# Designing a nanobody against an Acidocella DOPA 4,5-dioxygenase family protein

The target was a DOPA 4,5-dioxygenase family protein from Acidocella sp.

Target sequence: MDCSDITSYHAHIYFRDEAERGRARDLREQIAARFCVQMGRWHDKPVGPHAAGMYQVAFEVALFARFVPWLMLNRQDLVVFLHPNTLMPRRDHETHAVWMGDRLPLCNLEQLDEKIEPNQREVVVPNVGPGVKWP

Starting nanobody, numbered sequentially like the target: QVQLQESGGGLVQPGGSLRLSCAASGSFFIIERMGWYRQVPGKERELVATIDDEGEIVFADSARGRFTISRGNAKNTVYLQMNNLKPEDTAVYYCWSAYYPFNRRVTWGQGTQVTVSS

Co-folded model of the target and the binder:
């Protein structure tokens, strides 16, 4: 596979207790202030393959070199699950993925599609960050 | 899967208005975000506007101030009100949606032509 097969990235920020929940909320505000990303919904309970509370940050390929190093330095010891988005969602969550900190179990990965069509590909629509304007 | 059905396109004079509608149907847990992209032949699709299930709106700069986006009460329909239309707004407008069953999926409508000509 080639790097051009990656059309976006997800970073999932996990929190497992009240202390981590507080840091995750602070980190979410810091991300929103600095980066044009699609900030996902806050999930207090496990959803999809994720075994803990988390929120998703979806971002464009061009942001990787600024955002990912910043996240490595500023994640406040929170667990982060980082993966590309290709036409192979299941593999994106398995062999293509990177963990920062602990590695958490992922549940029910067989429910992810092995392959998707190009028209099912995610389109990142930034909703926070500098230059994101509201009506 | 979710299917999207667009309506409301057509021919309009410069300065005119059109209202696009898109209805989602099918099997879903939640439709997280709906919106509109447009495409001029030979160019890539570009964002026009999206709105999520909590009412958060994102506009492209070209649409800001002239277009309004809203969702129906059941949150499975999206509307794009386009005012003060210009010839450069001529394009095929595609409804777009992100929705859940287990993981986030996206789908597109077949598109509706908007033509602004004098």
């Amino acid at each position: 596979m080639d790097c051009s097969d990656i059309t976006s990235y997800h970073a999932h920020i996990y929190f497992r207790d009240e202390a981590e929940r507080g840091r995750a909320r602070d980190l979410r505000e810091q991300i929103a202030a600095r980066f044009c990303v699609q900030m996902g919904r806050w999930h207090d309970k496990p959803v999809g393959p994720h075994a803990a509370g988390m929120y998703q940050v979806a971002f464009e390929v061009a942001l990787f070199a600024r955002f990912v190093p910043w996240l490595m330095l500023n994640r406040q010891d929170l667990v982060v699950f980082l993966h590309p988005n290709t036409l192979m969602p299941r593999r994106d969550h398995e062999t293509h993925a990177v963990w920062m900190g602990d590695r958490l179990p992922l549940c029910n990965l067989e429910q992810l599609d092995e392959k998707i069509e190009p028209n099912q590909r995610e389109v990142v629509v930034p909703n926070v960050g500098p230059g994101v304007k509201w009506p | 899967q979710v299917q999207l059905q667009e309506s409301g396109g057509g021919l309009v004079q410069p300065g005119g208005s059109l209202r696009l509608s898109c209805a989602a149907s099918g099997s879903f847990f939640i439709i997280e975000r709906m919106g509109w992209y447009r495409q001029v032949p030979g160019k890539e699709r570009e964002l026009v506007a999206t709105i999520d299930d909590e009412g958060e709106i994102v506009f492209a700069d070209s649409a800001r101030g002239r277009f309004t986006i809203s969702r129906g009460n059941a949150k499975n329909t999206v509307y794009l009100q386009m005012n003060n239309l210009k010839p450069e707004d001529t394009a095929v407008y595609y409804c777009w949606s992100a929705y859940y069953p287990f993981n986030r999926r996206v789908t597109w409508g077949q598109g509706t032509q908007v033509t602004v000509s004098s």

Every structure and every effect of a sequence change was computed rather than measured.

## 1. Arginine 105 to isoleucine

We began in the binder's CDR3 loop. The starting design had no reliable pose, so Arg105 had no known partners. The change to isoleucine was predicted to hurt binding. The pose remained uncertain, leaving no contacts to explain why, and we kept arginine.

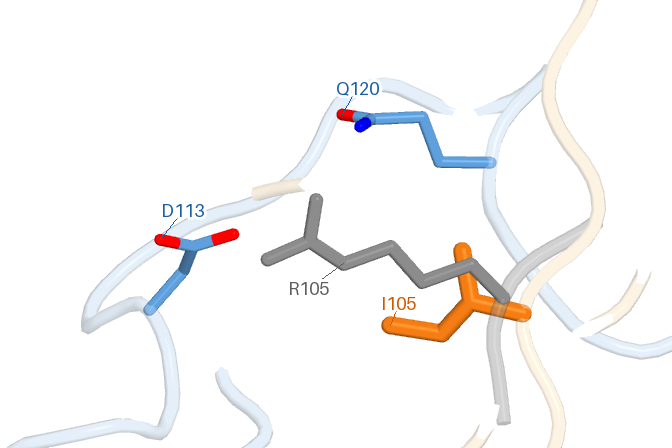
Arginine 105 to isoleucine, with target Asp113 and Gln120; close-ups show old side chains gray, new ones orange and target residues blue. Dashes in these pictures mark polar contacts in a single prediction; the description keeps to bonds found in a majority of the models.

## 2. Phenylalanine 59 to isoleucine

Binder Phe59, in CDR2, likewise had no assignable contacts. With isoleucine there, predicted binding was about as before. The placement was still unresolved, and phenylalanine stayed.

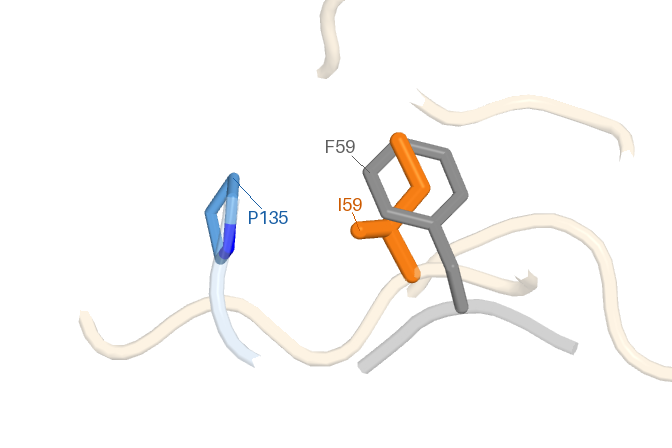
Phenylalanine 59 to isoleucine, with target Pro135.

## 3. Proline 101 to lysine

Back in CDR3, still without a dependable pose, binder Pro101 became lysine. The modeled complex suggested tighter binding, and this mutant became the best design so far. Lys101 made no consistent contact with the target. Perhaps removing proline's rigid ring let the loop take a more suitable shape.

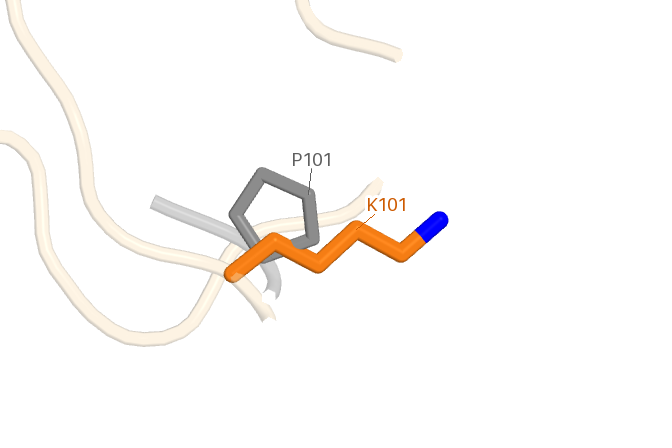
Proline 101 to lysine, with no target residue close enough to draw.

## 4. Glutamate 56 to glycine

Binder Glu56, in CDR2, rested against target Trp134. With glycine in its place, the interaction was predicted to be favored, and we kept the substitution. Gly56 had no lasting contact, so the gain may have come from backbone freedom or from removing a charge beside an aromatic ring.

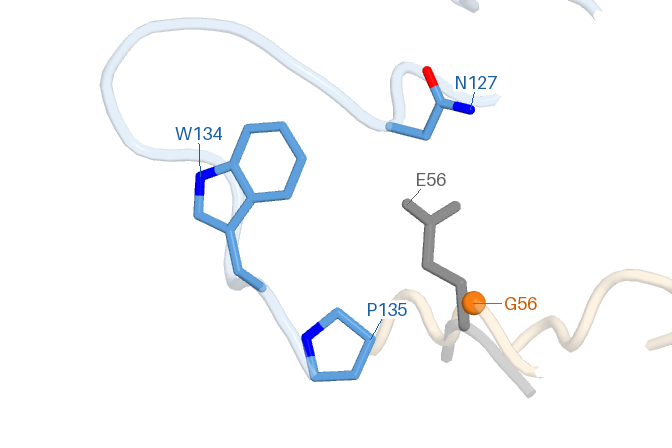
Glutamate 56 to glycine, with target Asn127, Trp134 and Pro135.

## 5. Alanine 98 to glutamine and arginine 104 to asparagine

In the binder's CDR3, Ala98 had no regular partner, while Arg104 formed a salt bridge with target Glu122. Together, the substitutions were expected to raise affinity, and both were carried forward.

Gln98 grazed target Gln38, Glu122 and Val123. Asn104 hydrogen-bonded to target His10, Gln56 and Glu122, as suits an amide that can both donate and accept. Binder Arg33 also settled against target Gln38. This mutant alone could not tell us which substitution mattered.

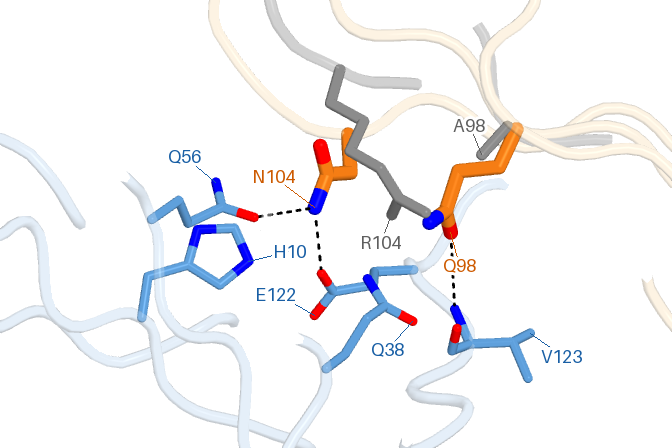
Alanine 98 to glutamine and arginine 104 to asparagine, with target His10, Gln38, Gln56 and Glu122.

## 6. Asparagine 103 to glycine

Binder Asn103, in CDR3, lay against target His93. Glycine there weakened predicted binding, so asparagine stayed. The His93 contact vanished, and neighboring Asn104 lost its hydrogen bonds to target His10 and Glu122. A side chain at 103 probably helped hold the loop in place.

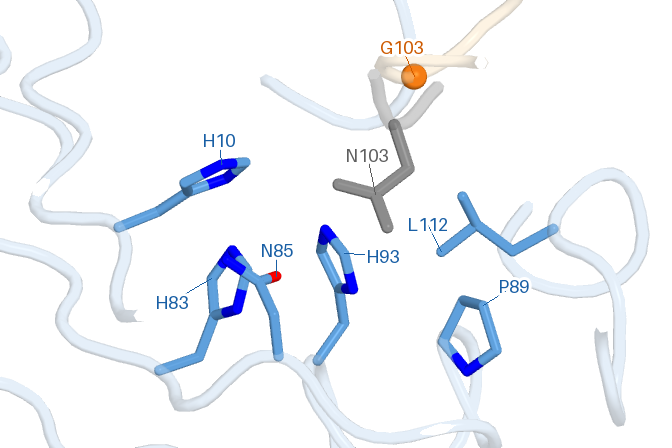
Asparagine 103 to glycine, with target His10, Pro89, His93 and Leu112.

## 7. Asparagine 104 to arginine

Next, binder Asn104, hydrogen-bonded to target His10, Gln56 and Glu122, went back to arginine. The change was predicted to be roughly neutral, and we retained asparagine.

Arginine bonded to Gln56 and restored the Glu122 salt bridge, apparently a fair trade. Since this mutant still carried Gln98, now hydrogen-bonded to target Gln38, the earlier pair's gain probably came mostly from that glutamine.

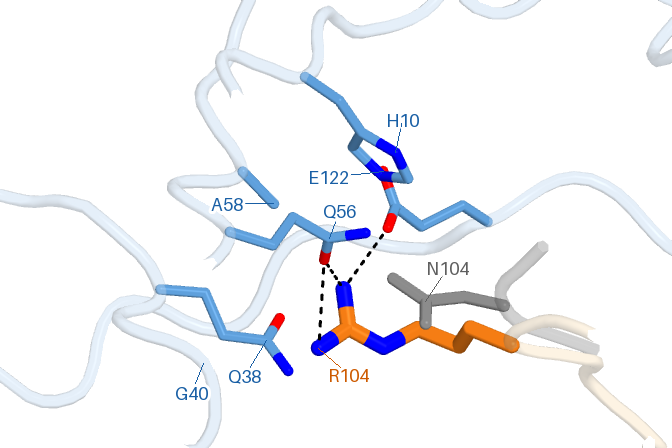
Asparagine 104 to arginine, with target His10, Gln56 and Glu122.

## 8. Valine 106 to threonine

Binder Val106, in CDR3, sat against target Arg121 and Glu122. After the switch to threonine, the binder was predicted to hold tighter, giving a new best design so far.

Thr106 paired backbone to backbone with target Gln120 and hydrogen-bonded to the backbone of Arg121. Binder Lys101 also gained a salt bridge to target Asp113. Threonine keeps valine's shape but adds a hydroxyl, which likely suited this exposed stretch of backbone.

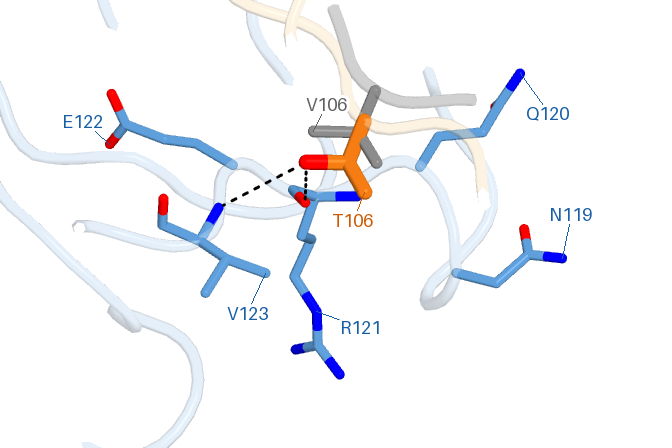
Valine 106 to threonine, with target Gln120, Arg121 and Glu122.

## 9. Arginine 33 to histidine, glutamine 98 to histidine and tyrosine 100 to phenylalanine

Binder Arg33, in CDR1, leaned on target Gln38. In CDR3, Gln98 brushed target Gln38, Glu122 and Val123, and Tyr100 hydrogen-bonded to the backbone of target Gly48. The modeled complex suggested much looser binding than for the best design so far, and we kept none of these substitutions.

His33 gained a hydrogen bond to Gln38, but His98 no longer reached Val123. Phe100, lacking a hydroxyl, lost the Gly48 bond and shifted onto target Val47. The Lys101 salt bridge also disappeared. We could not single out a cause.

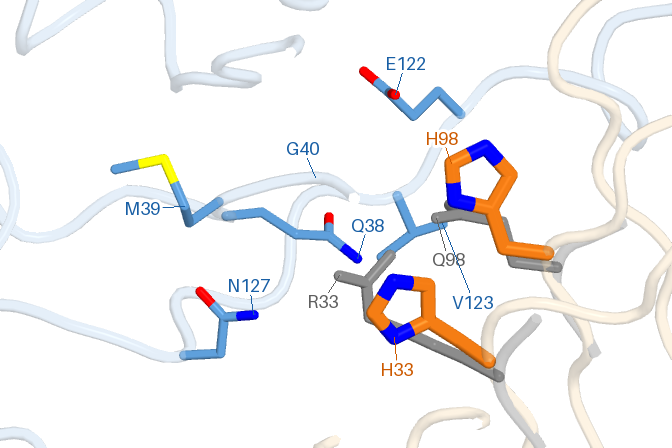
Arginine 33 to histidine and glutamine 98 to histidine, with target Gln38, Glu122 and Val123.

## 10. Glutamine 98 to asparagine

Here binder Gln98, lightly touching target Gln38, Glu122 and Val123, was shortened by one carbon. The interaction was predicted to be strongly disfavored, so glutamine stayed.

Asn98 only skimmed Gln38, and binder Arg105 came away from target Ile116. The amide was the same, so reach seemed to matter, although such faint contacts hardly explained so large a loss.

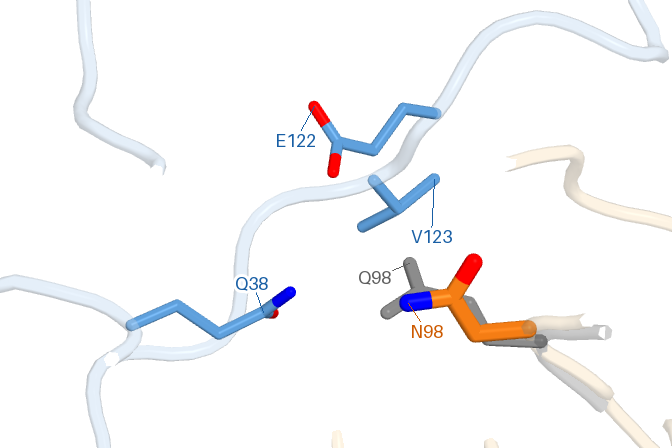
Glutamine 98 to asparagine, with target Gln38, Glu122 and Val123.

## 11. Asparagine 103 to threonine

We returned to binder Asn103, beside target His93. Threonine was expected to leave affinity about the same, and we did not adopt it here. It touched both His93 and target Leu112. Unlike glycine, either small polar side chain seemed able to support the loop.

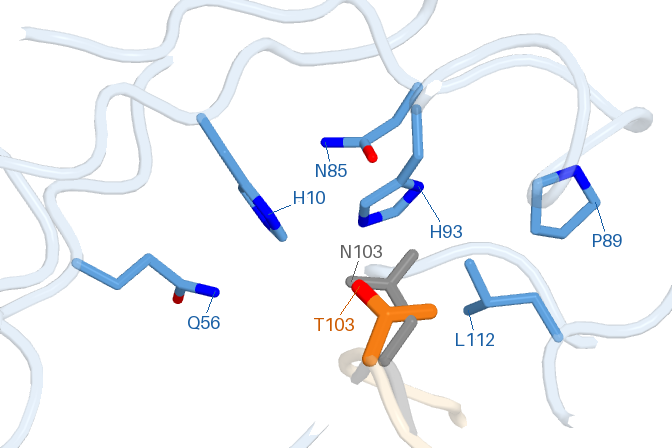
Asparagine 103 to threonine, with target His93 and Leu112.

## 12. Phenylalanine 102 to glycine, asparagine 103 to threonine and threonine 106 to valine

In CDR3, binder Phe102 nestled among target Gly48, Pro49, Asn108, Gln111 and Leu112. Asn103 touched target His93, and Thr106 bonded to target Gln120 and Arg121. Predicted binding of this mutant was far weaker, and we set it aside.

Gly102 made only glancing contacts, and Thr103 moved to target Pro89. Val106 kept the backbone pairing with Gln120 but lost the bond to Arg121. Losing the aromatic ring plausibly cost much, but reversing the threonine 106 gain may have contributed too.

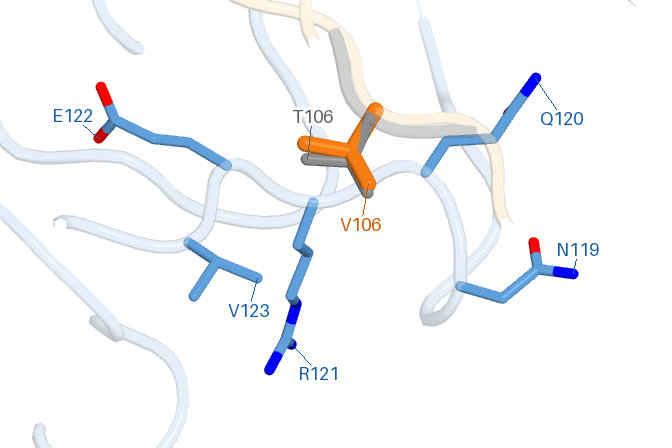
Threonine 106 to valine, with target Gln120, Arg121 and Glu122.

## 13. Tyrosine 100 to tryptophan

Binder Tyr100 lay on target Gly48 and hydrogen-bonded to its backbone. The change to tryptophan was predicted to make little difference, and tyrosine stayed. Trp100 only brushed Gly48, suggesting that the hydrogen bond was dispensable, at least with a large ring in place.

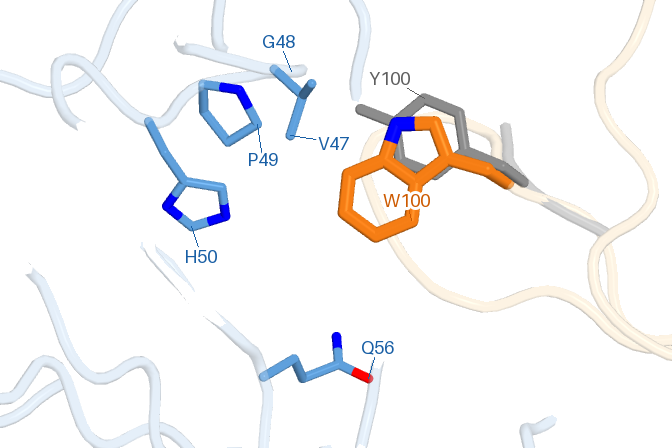
Tyrosine 100 to tryptophan, with target Val47, Gly48 and Pro49.

## 14. Arginine 33 to threonine, phenylalanine 102 to serine and threonine 106 to isoleucine

Binder Arg33 touched target Gln38, Phe102 occupied its site between target Pro49 and Leu112, and Thr106 bonded to target Gln120 and Arg121. After these substitutions, the binder was predicted to hold much more loosely, and all were dropped.

Neither Thr33 nor Ser102 kept a stable contact. Ile106 spread along target Gln120 through Val123 but lost the Arg121 hydrogen bond. Again Phe102 and Thr106 had gone together, so their effects could not be separated.

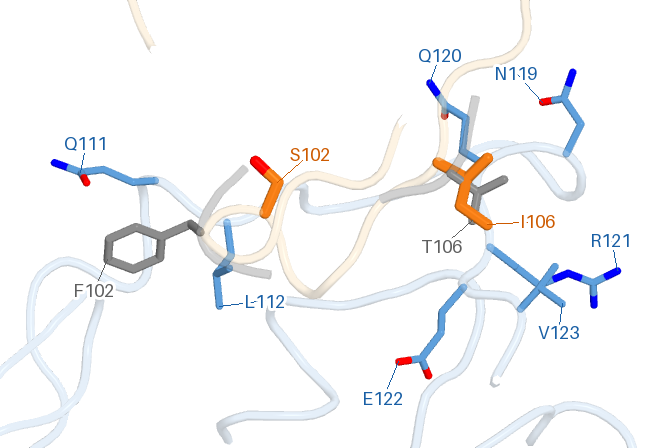
Threonine 106 to isoleucine and phenylalanine 102 to serine, with target Gln111, Leu112, Gln120 and Arg121.

## 15. Isoleucine 57 to threonine, asparagine 103 to threonine and arginine 105 to isoleucine

Binder Ile57, in CDR2, grazed target Pro135. In CDR3, Asn103 touched target His93, while Arg105 formed a salt bridge with target Asp113 and lay against Ile116. The modeled complex suggested tighter binding, and we kept all three substitutions.

Thr57 still grazed Pro135, Thr103 met target Leu112, and Ile105 rested on target Gln120. Binder Lys101 drew against Asp113, and framework Trp108 bonded to the backbone of target Asn119. No substitution could take sole credit. Still, isoleucine 105 had fared worse in the starting design, so its effect may depend on its surroundings.

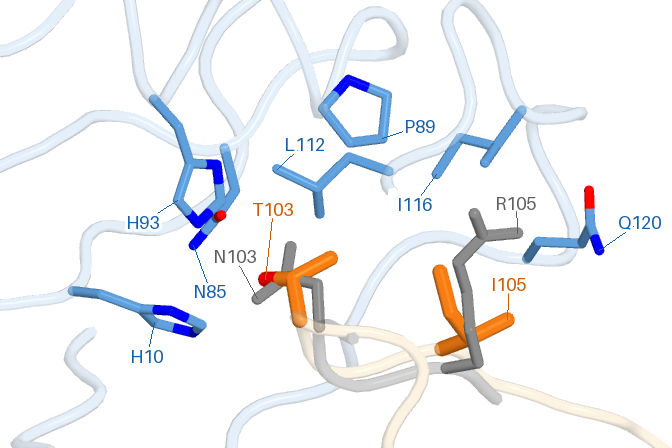
Asparagine 103 to threonine and arginine 105 to isoleucine, with target His93, Leu112, Ile116 and Gln120.

## What the predictions favored

That last mutant was the best overall, with a confidently modeled interface and far better predicted binding than the start. It carried Gly56, Thr57, Gln98, Lys101, Thr103, Asn104, Ile105 and Thr106.

Final sequence: QVQLQESGGGLVQPGGSLRLSCAASGSFFIIERMGWYRQVPGKERELVATIDDEGGTVFADSARGRFTISRGNAKNTVYLQMNNLKPEDTAVYYCWSQYYKFTNITTWGQGTQVTVSS

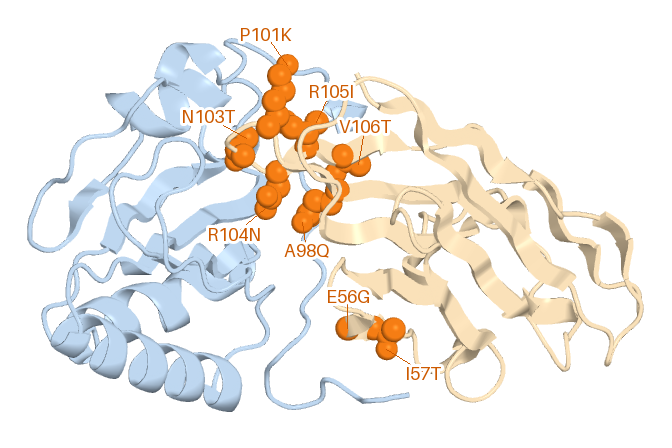
The final complex, with the target pale blue, the binder pale orange and side chains that differ from the start as orange spheres.

The binder's CDR3 carried most of the interface. The predictions favored glutamine at 98, long enough to hydrogen-bond to target Gln38 and the Val123 backbone, and threonine at 106, bonding to the target backbone at Gln120 and Arg121. Lysine at 101 paired with target Asp113. Position 103 accepted asparagine or threonine, and 104 accepted asparagine or arginine facing target Gln56 and Glu122. Phe102 fitted between target Pro49 and Leu112, though it was never changed alone.

Around that core, binder Arg33 met target Gln38, and binder Tyr37, Trp96, Thr50 and Val58 covered target Val123 and Val125. Binder Asp53 and Glu54 formed salt bridges with target Arg41. None of these was tested individually.

The predictions argued against proline at binder position 101, glutamate at 56, glycine at 103 and a shortened side chain at 98. They also disfavored combinations that removed both the aromatic ring at 102 and the hydroxyl at 106.